# Fitting a nanobody to a bacterial chaperone

The surface this nanobody covers is built from helices and loops, with aromatic and aliphatic side chains set among many acidic ones and a few arginines. It belongs to a putative dimethyl sulfoxide reductase chaperone from bacteria.

Target: MTDIESLTTFREDAYRLLAACYYPPTKELLEENCCALLAVLLDQAIPDAAQCAREAEQTMGADLEPLMVEHARLFIGPFHLVAPPYGSLYLDDARTVMGESTARVAAFYQSCGLRLADDFHELPDHIAVELEFLSYLAHEEREAVVMDNRDEVDRLAGLQREFLATYLLPWLEPFTRAIIDDGESPFYQAVARCTAAFVNADNEALTAKEHA

Starting nanobody: QVQLVESGGGLVQAGGSLRLSCAASGRTYSDRATGWFRQAPGKEREIVGAIRIFLGTTYYADSVRGRVTISRDYAQNTVYLQMNSLKPEDTAVYYCAASYNPLFTDIDDIDGYKYWGQGTQVTVSS

Backbone model:
């Protein structure tokens, strides 16, 4: 039986570890066992996602350079991106970075008292940033549960549902499908499957609690 | 709950070197951002340096520029502060701290660091 603290902790860490998989790869990603940790975290609650995390671990390889090349081809360029990692490229009519949805995501963070750090140079609607934000909300929910602050728990759950429904889920499917279908990278394909499985299951759980 | 424990402090002569360690336990996925801070007698706690592990972003305060390096050992879940060319004004209690939301906290902002160790004394003699 999973207690409430365990459930909140696994979500927080799963979002953070998935976000790390979408940053440009570093030596730390190879050395940190991130995918193995992710598989352990998800194994009881979301077995399908845990299996995808194990596949990501098995396909990461030992060398940084091939992973960096594949990351750049999928997410950075220099030419047409296989899977642009910004919500505005999927959500806005102009299909360009820094669109209207980018500004709305930034405003959503600001309504929570957050802004991107000055020394961090990504856009607010980058996949890794949106996943990190959900990790933050899951953490704040756990703190509110520990403090027995029911009003804050309800508010934070509502924020998570709104962000997922408005700013992540509407583009998550085409984003992950592009990686899976066209990525030609077993590692990033497994990461994309894990992301889709986990985020959809988390949204279902959050929505089920609302209607209960 | 994340617990941070510093070690490696002690007495060292000016010009010497020390390596401080910050061991993390509990929820060991606190690879978000780790900062080193210090507090000299009668002064406010100040940043020495910090690292966002998966991003590789590092920061070092001007007062220690070129003399310190932050590194990580994942297998031991430990962050190190290597300090070289130590000066008497480096004498302080050194703290490690972890930021919980590293993309949303300026790396040098003390208010963004939620988990703190107990501190280790570094004394640099003339």
């Amino acid at each position: 039986m999973t207690d409430i603290e365990s459930l909140t902790t696994f979500r927080e860490d799963a979002y953070r570890l998935l976000a790390a998989c979408y940053y440009p790869p570093t030596k730390e990603l190879l050395e940190e066992n991130c995918c193995a940790l992710l598989a352990v975290l998800l194994d009881q609650a979301i077995p399908d996602a845990a299996q995808c995390a194990r596949e990501a671990e098995q396909t990461m390889g030992a060398d940084l350079e091939p992973l960096m090349v594949e990351h750049a081809r999928l997410f950075i360029g220099p030419f047409h991106l296989v899977a642009p990692p910004y919500g505005s490229l999927y959500l806005d009519d102009a299909r360009t970075v820094m669109g209207e949805s980018t500004a709305r995501v930034a405003a959503f963070y600001q309504s929570c008292g957050l802004r991107l750090a000055d020394d961090f140079h990504e856009l607010p609607d980058h996949i890794a940033v949106e996943l990190e934000f959900l990790s933050y909300l899951a953490h704040e929910e756990r703190e509110a549960v520990v403090m027995d602050n029911r009003d804050e728990v309800d508010r934070l759950a509502g924020l998570q549902r709104e962000f997922l429904a408005t700013y992540l889920l509407p583009w998550l499917e085409p984003f992950t499908r592009a990686i899976i279908d066209d990525g030609e990278s077993p590692f990033y394909q497994a990461v994309a499957r894990c992301t889709a499985a986990f985020v959809n299951a988390d949204n279902e759980a959050l929505t089920a609690k609302e209607h209960a | 709950q994340v617990q941070l424990v510093e070690s490696g402090g002690g007495l060292v002569q000016a010009g010497g070197s020390l390596r401080l360690s910050c061991a993390a336990s509990g929820r060991t996925y606190s690879d978000r951002a780790t900062g080193w801070f210090r507090q000299a007698p009668g002064k406010e706690r100040e940043i020495v340096g910090a690292i966002r592990i998966f991003l590789g972003t590092t920061y070092y305060a001007d007062s220690v520029r070129g003399r310190v390096t932050i590194s990580r050992d994942y297998a031991q879940n430990t962050v190190y502060l290597q300090m070289n060319s130590l000066k008497p004004e480096d004498t302080a209690v050194y703290y490690c701290a972890a930021s919980y939301n590293p993309l949303f906290t300026d790396i040098d902002d003390i208010d963004g660091y939620k988990y703190w160790g107990q501190g280790t004394q570094v004394t640099v003699s003339s």

All structures and outcomes here come from comparing computed models, not from measurement. Numbering runs sequentially along each chain, without an antibody scheme. Swaps are made in the best binder so far, called the parent, and the residues they contact are the target's.

## CDR2 and the CDR3 tip

Binder Arg52 forms a salt bridge with target Asp119, while binder Leu103 nestles against Tyr23, Phe120, Val129 and Glu132. Does predicted binding go up, go down or stay flat with p.Arg52Tyr and p.Leu103Gly?

Far down. The model cannot place this variant reliably, so it has no contacts to interpret. Removing both a charge pair and a hydrophobic anchor is the likely cause.

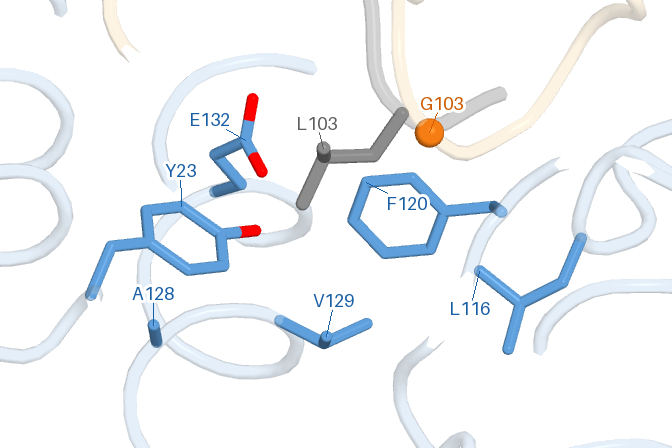
The p.Leu103Gly swap, old residue gray and new orange, with target Tyr23, Phe120, Val129 and Glu132 in blue. The close-ups each come from a single predicted structure, whose polar contacts are dashed; the text goes by what most predictions agree on, which may be fewer bonds.

Binder Leu55 shares target Tyr23 and Phe120 with Leu103, and binder Thr57 grazes Asp119. Should a variant with p.Leu55Met, p.Thr57Ser and p.Leu103Phe bind worse than the parent?

Yes, it is predicted to. Met55 loses Tyr23, Ser57 has no lasting contact, and Phe103 trades Phe120 for Ala128. A rigid ring may fit this hydrophobic patch poorly, though the swaps cannot be separated.

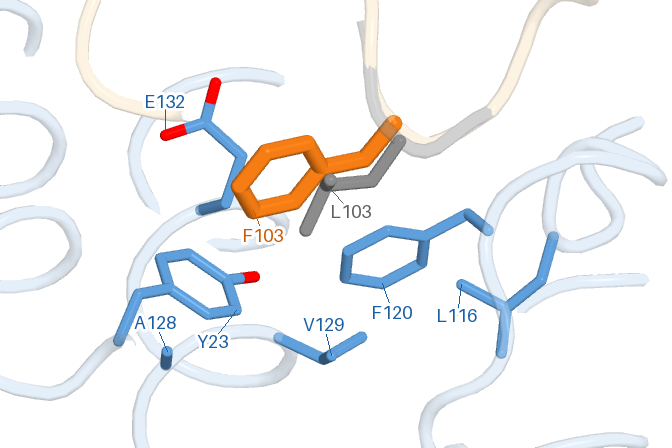
The p.Leu103Phe swap among target Tyr23, Phe120 and Ala128.

Beside Leu103, binder Phe104 lies against target Tyr109, Leu114, Arg115, Leu116, Val129, Glu132 and Phe133. Would p.Leu103Glu with p.Phe104Ile bind better or worse?

Worse, in the model. Glu103 pairs with Arg16 but sits near the like-charged Glu132, and Ile104 shifts onto Phe120 and Val129. The loop appears to slip, giving up most of the phenylalanine's pocket.

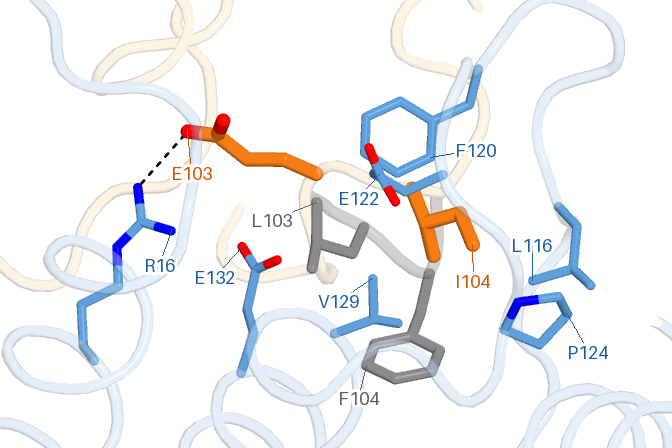
The p.Leu103Glu and p.Phe104Ile swaps, with the parent laid onto the new pose, near target Arg16, Phe120 and Glu132.

Binder Ile53 rests on target Glu28, and binder Asn101 on Tyr136. Do p.Ile53His and p.Asn101Leu make a tighter or a looser binder?

Tighter, by prediction, and this variant becomes the parent. His53 only brushes Glu28, Leu101 stays on Tyr136, and binder Asp31 gains a salt bridge to Arg16. Leucine may suit the aromatic ring better than a polar amide does, but either swap could be responsible.

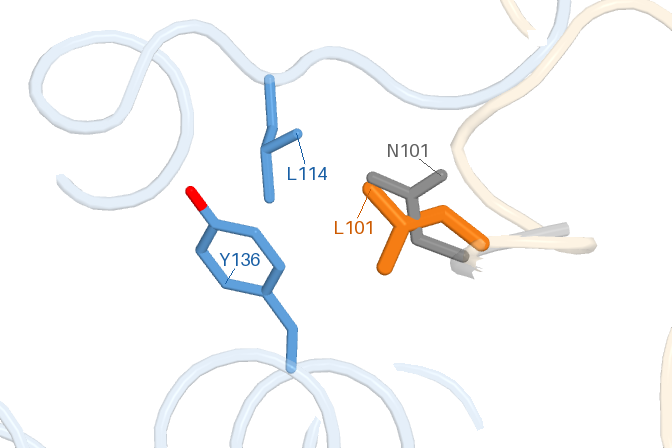
The p.Asn101Leu swap beside target Leu114 and Tyr136.

## Along the target's Arg115 loop

Binder Thr28 skims target Arg16. Binder Asp106 pairs with Arg115 and hydrogen-bonds to the Asp118 backbone. Is binding up, down or flat with p.Thr28Ser and p.Asp106Tyr?

Down, as computed. Ser28 has no steady partner, and Tyr106 lies against Ala117 and Asp118 without either polar link. Those links probably outweigh the cost of placing aspartate near other acids.

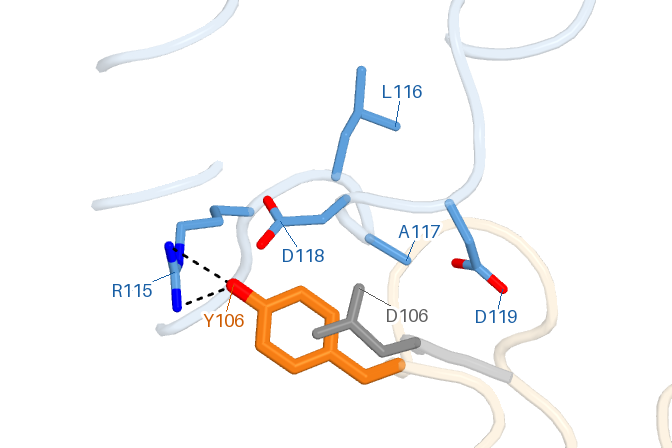
The p.Asp106Tyr swap near target Arg115, Ala117 and Asp118.

Binder Leu103 also makes a backbone hydrogen bond with target Ala117, while binder Ile107 holds Asp119. Should we expect worse binding from p.Leu103Lys with p.Ile107Met?

Yes, the prediction is worse. Lys103 keeps only Tyr23 and Phe120, and Met107 lets go of the target. Burying a charge at 103 may be costly, even with Glu132 nearby.

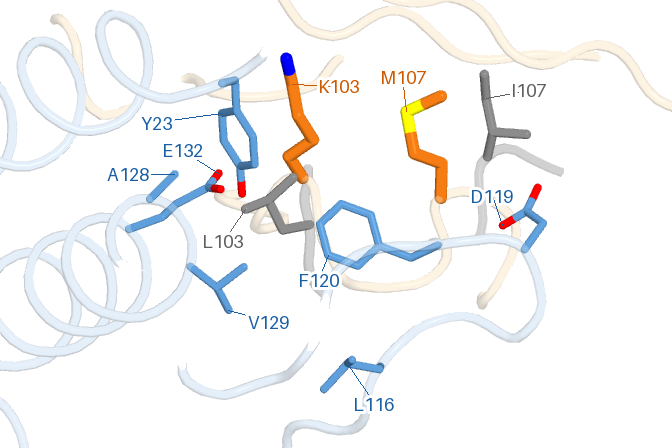
The p.Leu103Lys and p.Ile107Met swaps with target Tyr23, Asp119, Phe120 and Glu132.

## Around target Arg16 and Glu28

Binder Arg32 pairs with target Glu12. Binder Phe54 sits among Ala20, Tyr23, Glu28, Leu29, Glu32 and Cys34, and binder Tyr100 meets Glu12, Ser135, Tyr136 and His139. Would p.Arg32Tyr, p.Phe54Val and p.Tyr100Phe together bind better or worse?

Worse than the parent, the model suggests. Tyr32 leans on Arg16, while Val54 and Phe100 hardly reach the target. The missing salt bridge, ring packing and hydrogen bonds could each contribute.

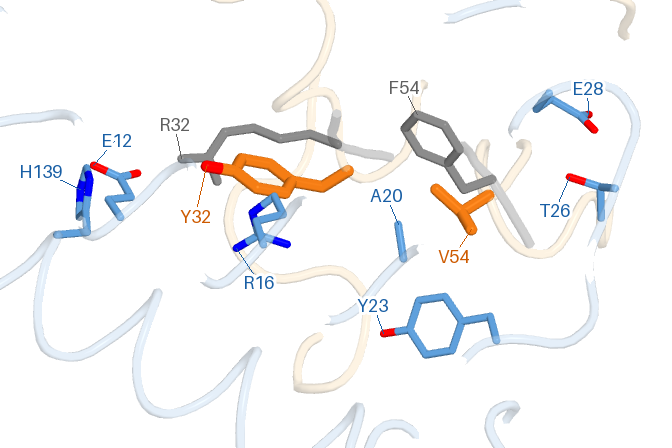
The p.Phe54Val and p.Arg32Tyr swaps near target Glu12, Arg16, Tyr23 and Thr26.

Binder Asp31 forms its salt bridge with target Arg16, and binder His53 brushes Glu28. Is the variant with p.Asp31Trp and p.His53Tyr tighter or looser?

Neither: predicted affinity is about that of the parent, which stays. Trp31 finds no stable contact and Tyr53 remains marginal, suggesting that this salt bridge is dispensable.

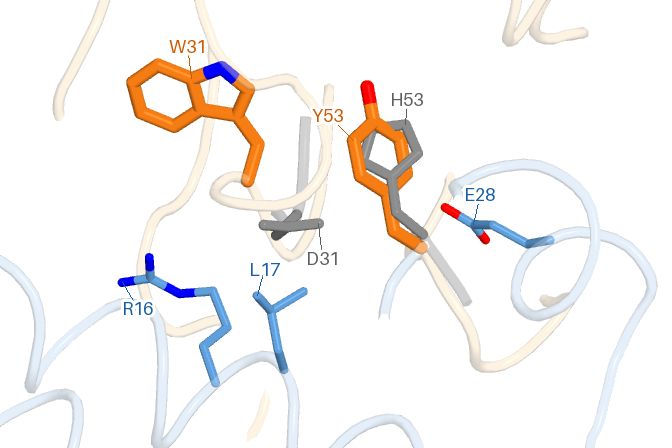
The p.Asp31Trp and p.His53Tyr swaps with target Arg16, Leu17 and Glu28.

## Around target Glu132 and Tyr23

On either side of the well-packed Leu103, binder Pro102 grazes target Glu132 and binder Thr105 grazes Ala117 and Asp119. Do p.Pro102Asn, p.Leu103Val and p.Thr105Leu send binding up or down, or leave it flat?

Up, by prediction, and all three are carried forward. Asn102 hydrogen-bonds to Glu132. Val103 keeps the Ala117 bond and fits against Leu116, Phe120 and Glu132, while Leu105 stays peripheral. The gain may come from adding a polar bond while preserving an aliphatic anchor.

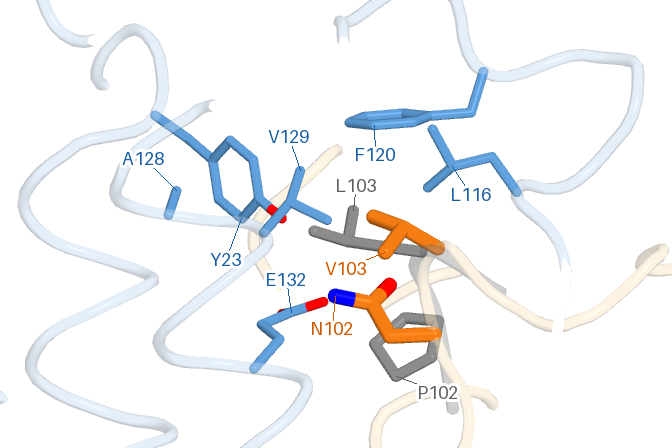
The p.Leu103Val and p.Pro102Asn swaps among target Leu116, Phe120 and Glu132.

Binder Arg32 now contacts target Arg16 and Ser135, and shares Glu132 with binder Asn102. Binder Leu55 still covers Tyr23 and Phe120. Should p.Arg32Lys, p.Leu55Ile and p.Asn102Gly weaken binding?

No, modelled binding is about the same, so the parent stays. Lys32 and Ile55 keep similar neighbours, but the salt bridge and hydrogen bond to Glu132 disappear. New contacts elsewhere may compensate, or those bonds may count for little.

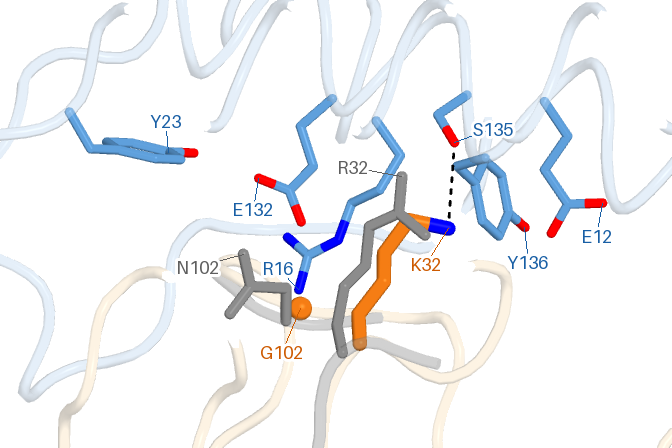
The p.Arg32Lys and p.Asn102Gly swaps near target Arg16, Glu132 and Ser135.

Binder Tyr29 just reaches target Arg16, while binder Phe54 and Phe104 fill their pockets by Ala20 and Phe133, respectively. Is the variant with p.Tyr29Trp, p.Phe54Trp and p.Phe104Leu predicted to bind better or worse than the parent?

Neither: it is modelled as about the same, and the swaps are not kept. Trp29 has no steady contact, but Trp54 and Leu104 retain most of their predecessors' partners. Both pockets seem to accept another sizeable hydrophobic group.

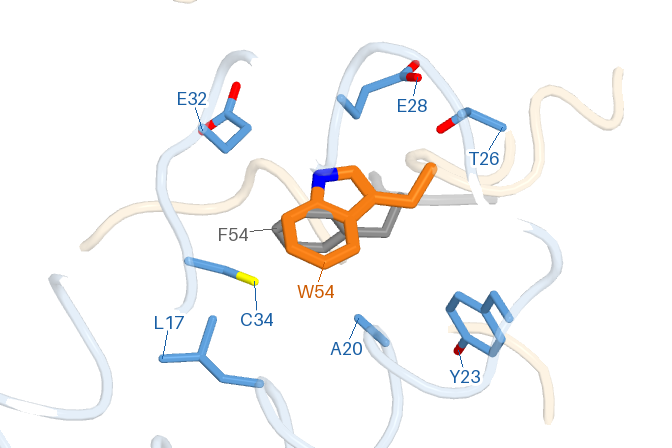
The p.Phe54Trp swap among target Ala20, Tyr23, Glu28 and Cys34.

## The rim of the interface

Three binder residues make only glancing contact: Tyr29 with target Arg16, Leu105 with Ala117 and Asp119, and Tyr115 with His139 and Glu143. Do p.Tyr29Ile, p.Leu105Phe and p.Tyr115Leu tighten or loosen binding?

Neither: computed affinity roughly matches, and the parent stands. Ile29 and Phe105 touch only lightly, and Leu115 has no steady partner. These positions probably bear little load.

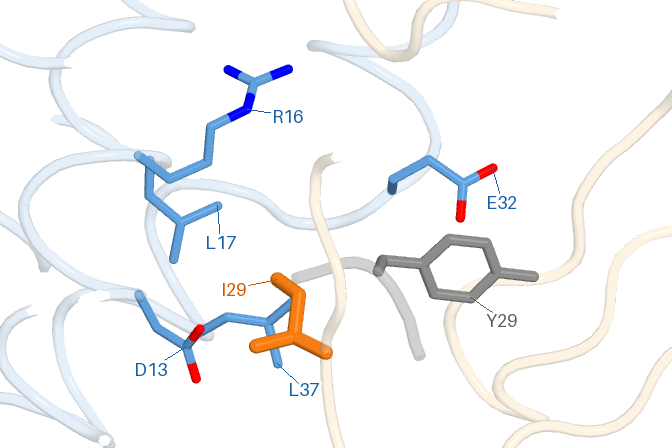
The p.Tyr29Ile swap near target Asp13, Arg16 and Leu37.

In this parent, neither binder Asp31 nor Ile107 holds a lasting contact. Does binding rise, fall or stay flat with p.Asp31Ile and p.Ile107Leu?

It is predicted to rise, making this the new parent. Ile31 has no steady partner and Leu107 merely skims Asp119, so their own contacts do not explain it. CDR3 may settle better, since binder Val103, Phe104 and Asp106 gain packing against target Val129, Arg115 and Ala117, respectively.

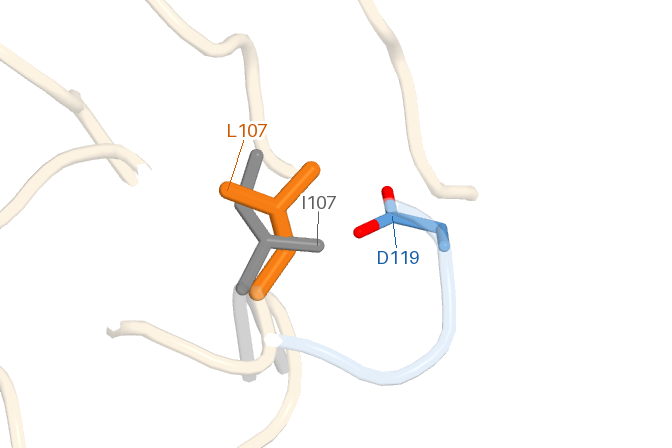
The p.Ile107Leu swap beside target Asp119.

Binder Tyr100 lies on target Tyr136 and His139 and hydrogen-bonds to Glu140. Binder Leu101 shares Tyr136, and binder Leu105 grazes Ala117. Should a variant with p.Tyr100Asp, p.Leu101Phe and p.Leu105Tyr bind worse?

No, it is expected to bind about as well, and the parent stays. Asp100 makes a backbone hydrogen bond with Arg16 but approaches acidic Glu12, and Tyr105 remains marginal. Phe101 covers both Tyr136 and His139, perhaps standing in for the lost ring.

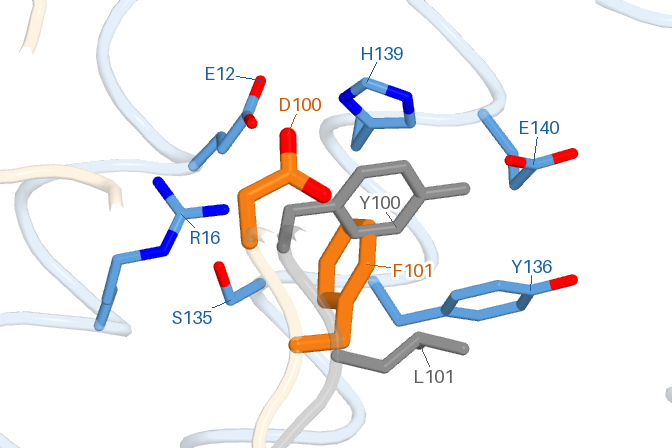
The p.Tyr100Asp and p.Leu101Phe swaps with target Glu12, Arg16, Tyr136 and His139.

Binder Tyr29 now rests on target Asp13 and Leu37, and binder Arg32 on the like-charged Arg16. Is the variant with p.Tyr29Leu and p.Arg32Lys tighter or looser?

Neither, by prediction, so it is set aside. Leu29 keeps Asp13 and adds a backbone hydrogen bond with Arg16, while Lys32 touches Arg16 and bonds to Ser135. Binder Val103 and Phe104 lose packing against Glu132, which may offset the gains in CDR1.

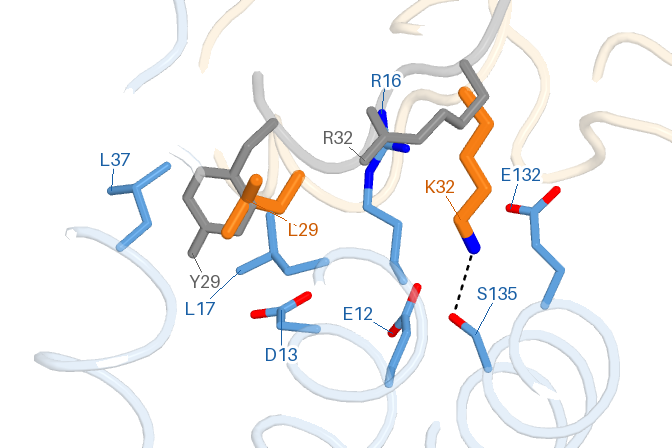
The p.Tyr29Leu and p.Arg32Lys swaps near target Asp13, Arg16, Leu37 and Ser135.

## The whole interface

The best design carries p.Asp31Ile, p.Ile53His, p.Asn101Leu, p.Pro102Asn, p.Leu103Val, p.Thr105Leu and p.Ile107Leu. Its interface is modelled with confidence, and it is predicted to bind far better than the start.

Best design: QVQLVESGGGLVQAGGSLRLSCAASGRTYSIRATGWFRQAPGKEREIVGAIRHFLGTTYYADSVRGRVTISRDYAQNTVYLQMNSLKPEDTAVYYCAASYLNVFLDLDDIDGYKYWGQGTQVTVSS

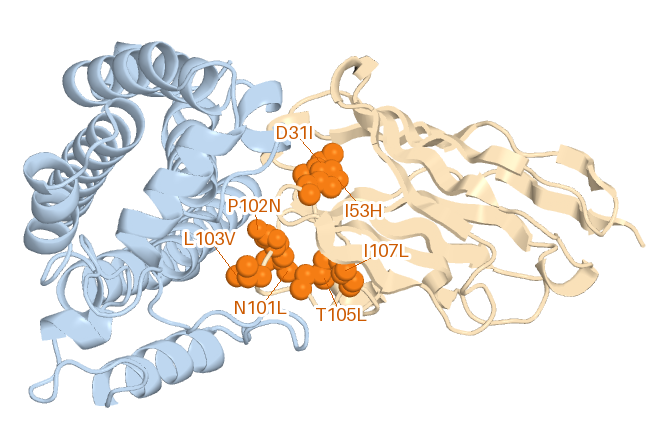
The final complex, target pale blue and binder pale orange, with side chains that differ from the start as orange spheres.

Because swaps always come in groups, each position's preference is an inference. The predictions favor a hydrophobic core on the binder: valine or leucine at 103 against target Phe120, phenylalanine or leucine at 104 against target Phe133, and a large aromatic at 54 against target Ala20 and Cys34. Around it, they favor binder Asp106 facing target Arg115, a hydrophobic residue at 101, and leucine or isoleucine at 55. Binder positions 29 and 105 tolerate variety.

The predictions argue against glycine, a charge or an aromatic ring at 103, a small side chain at 54, and giving up the salt bridge at 106.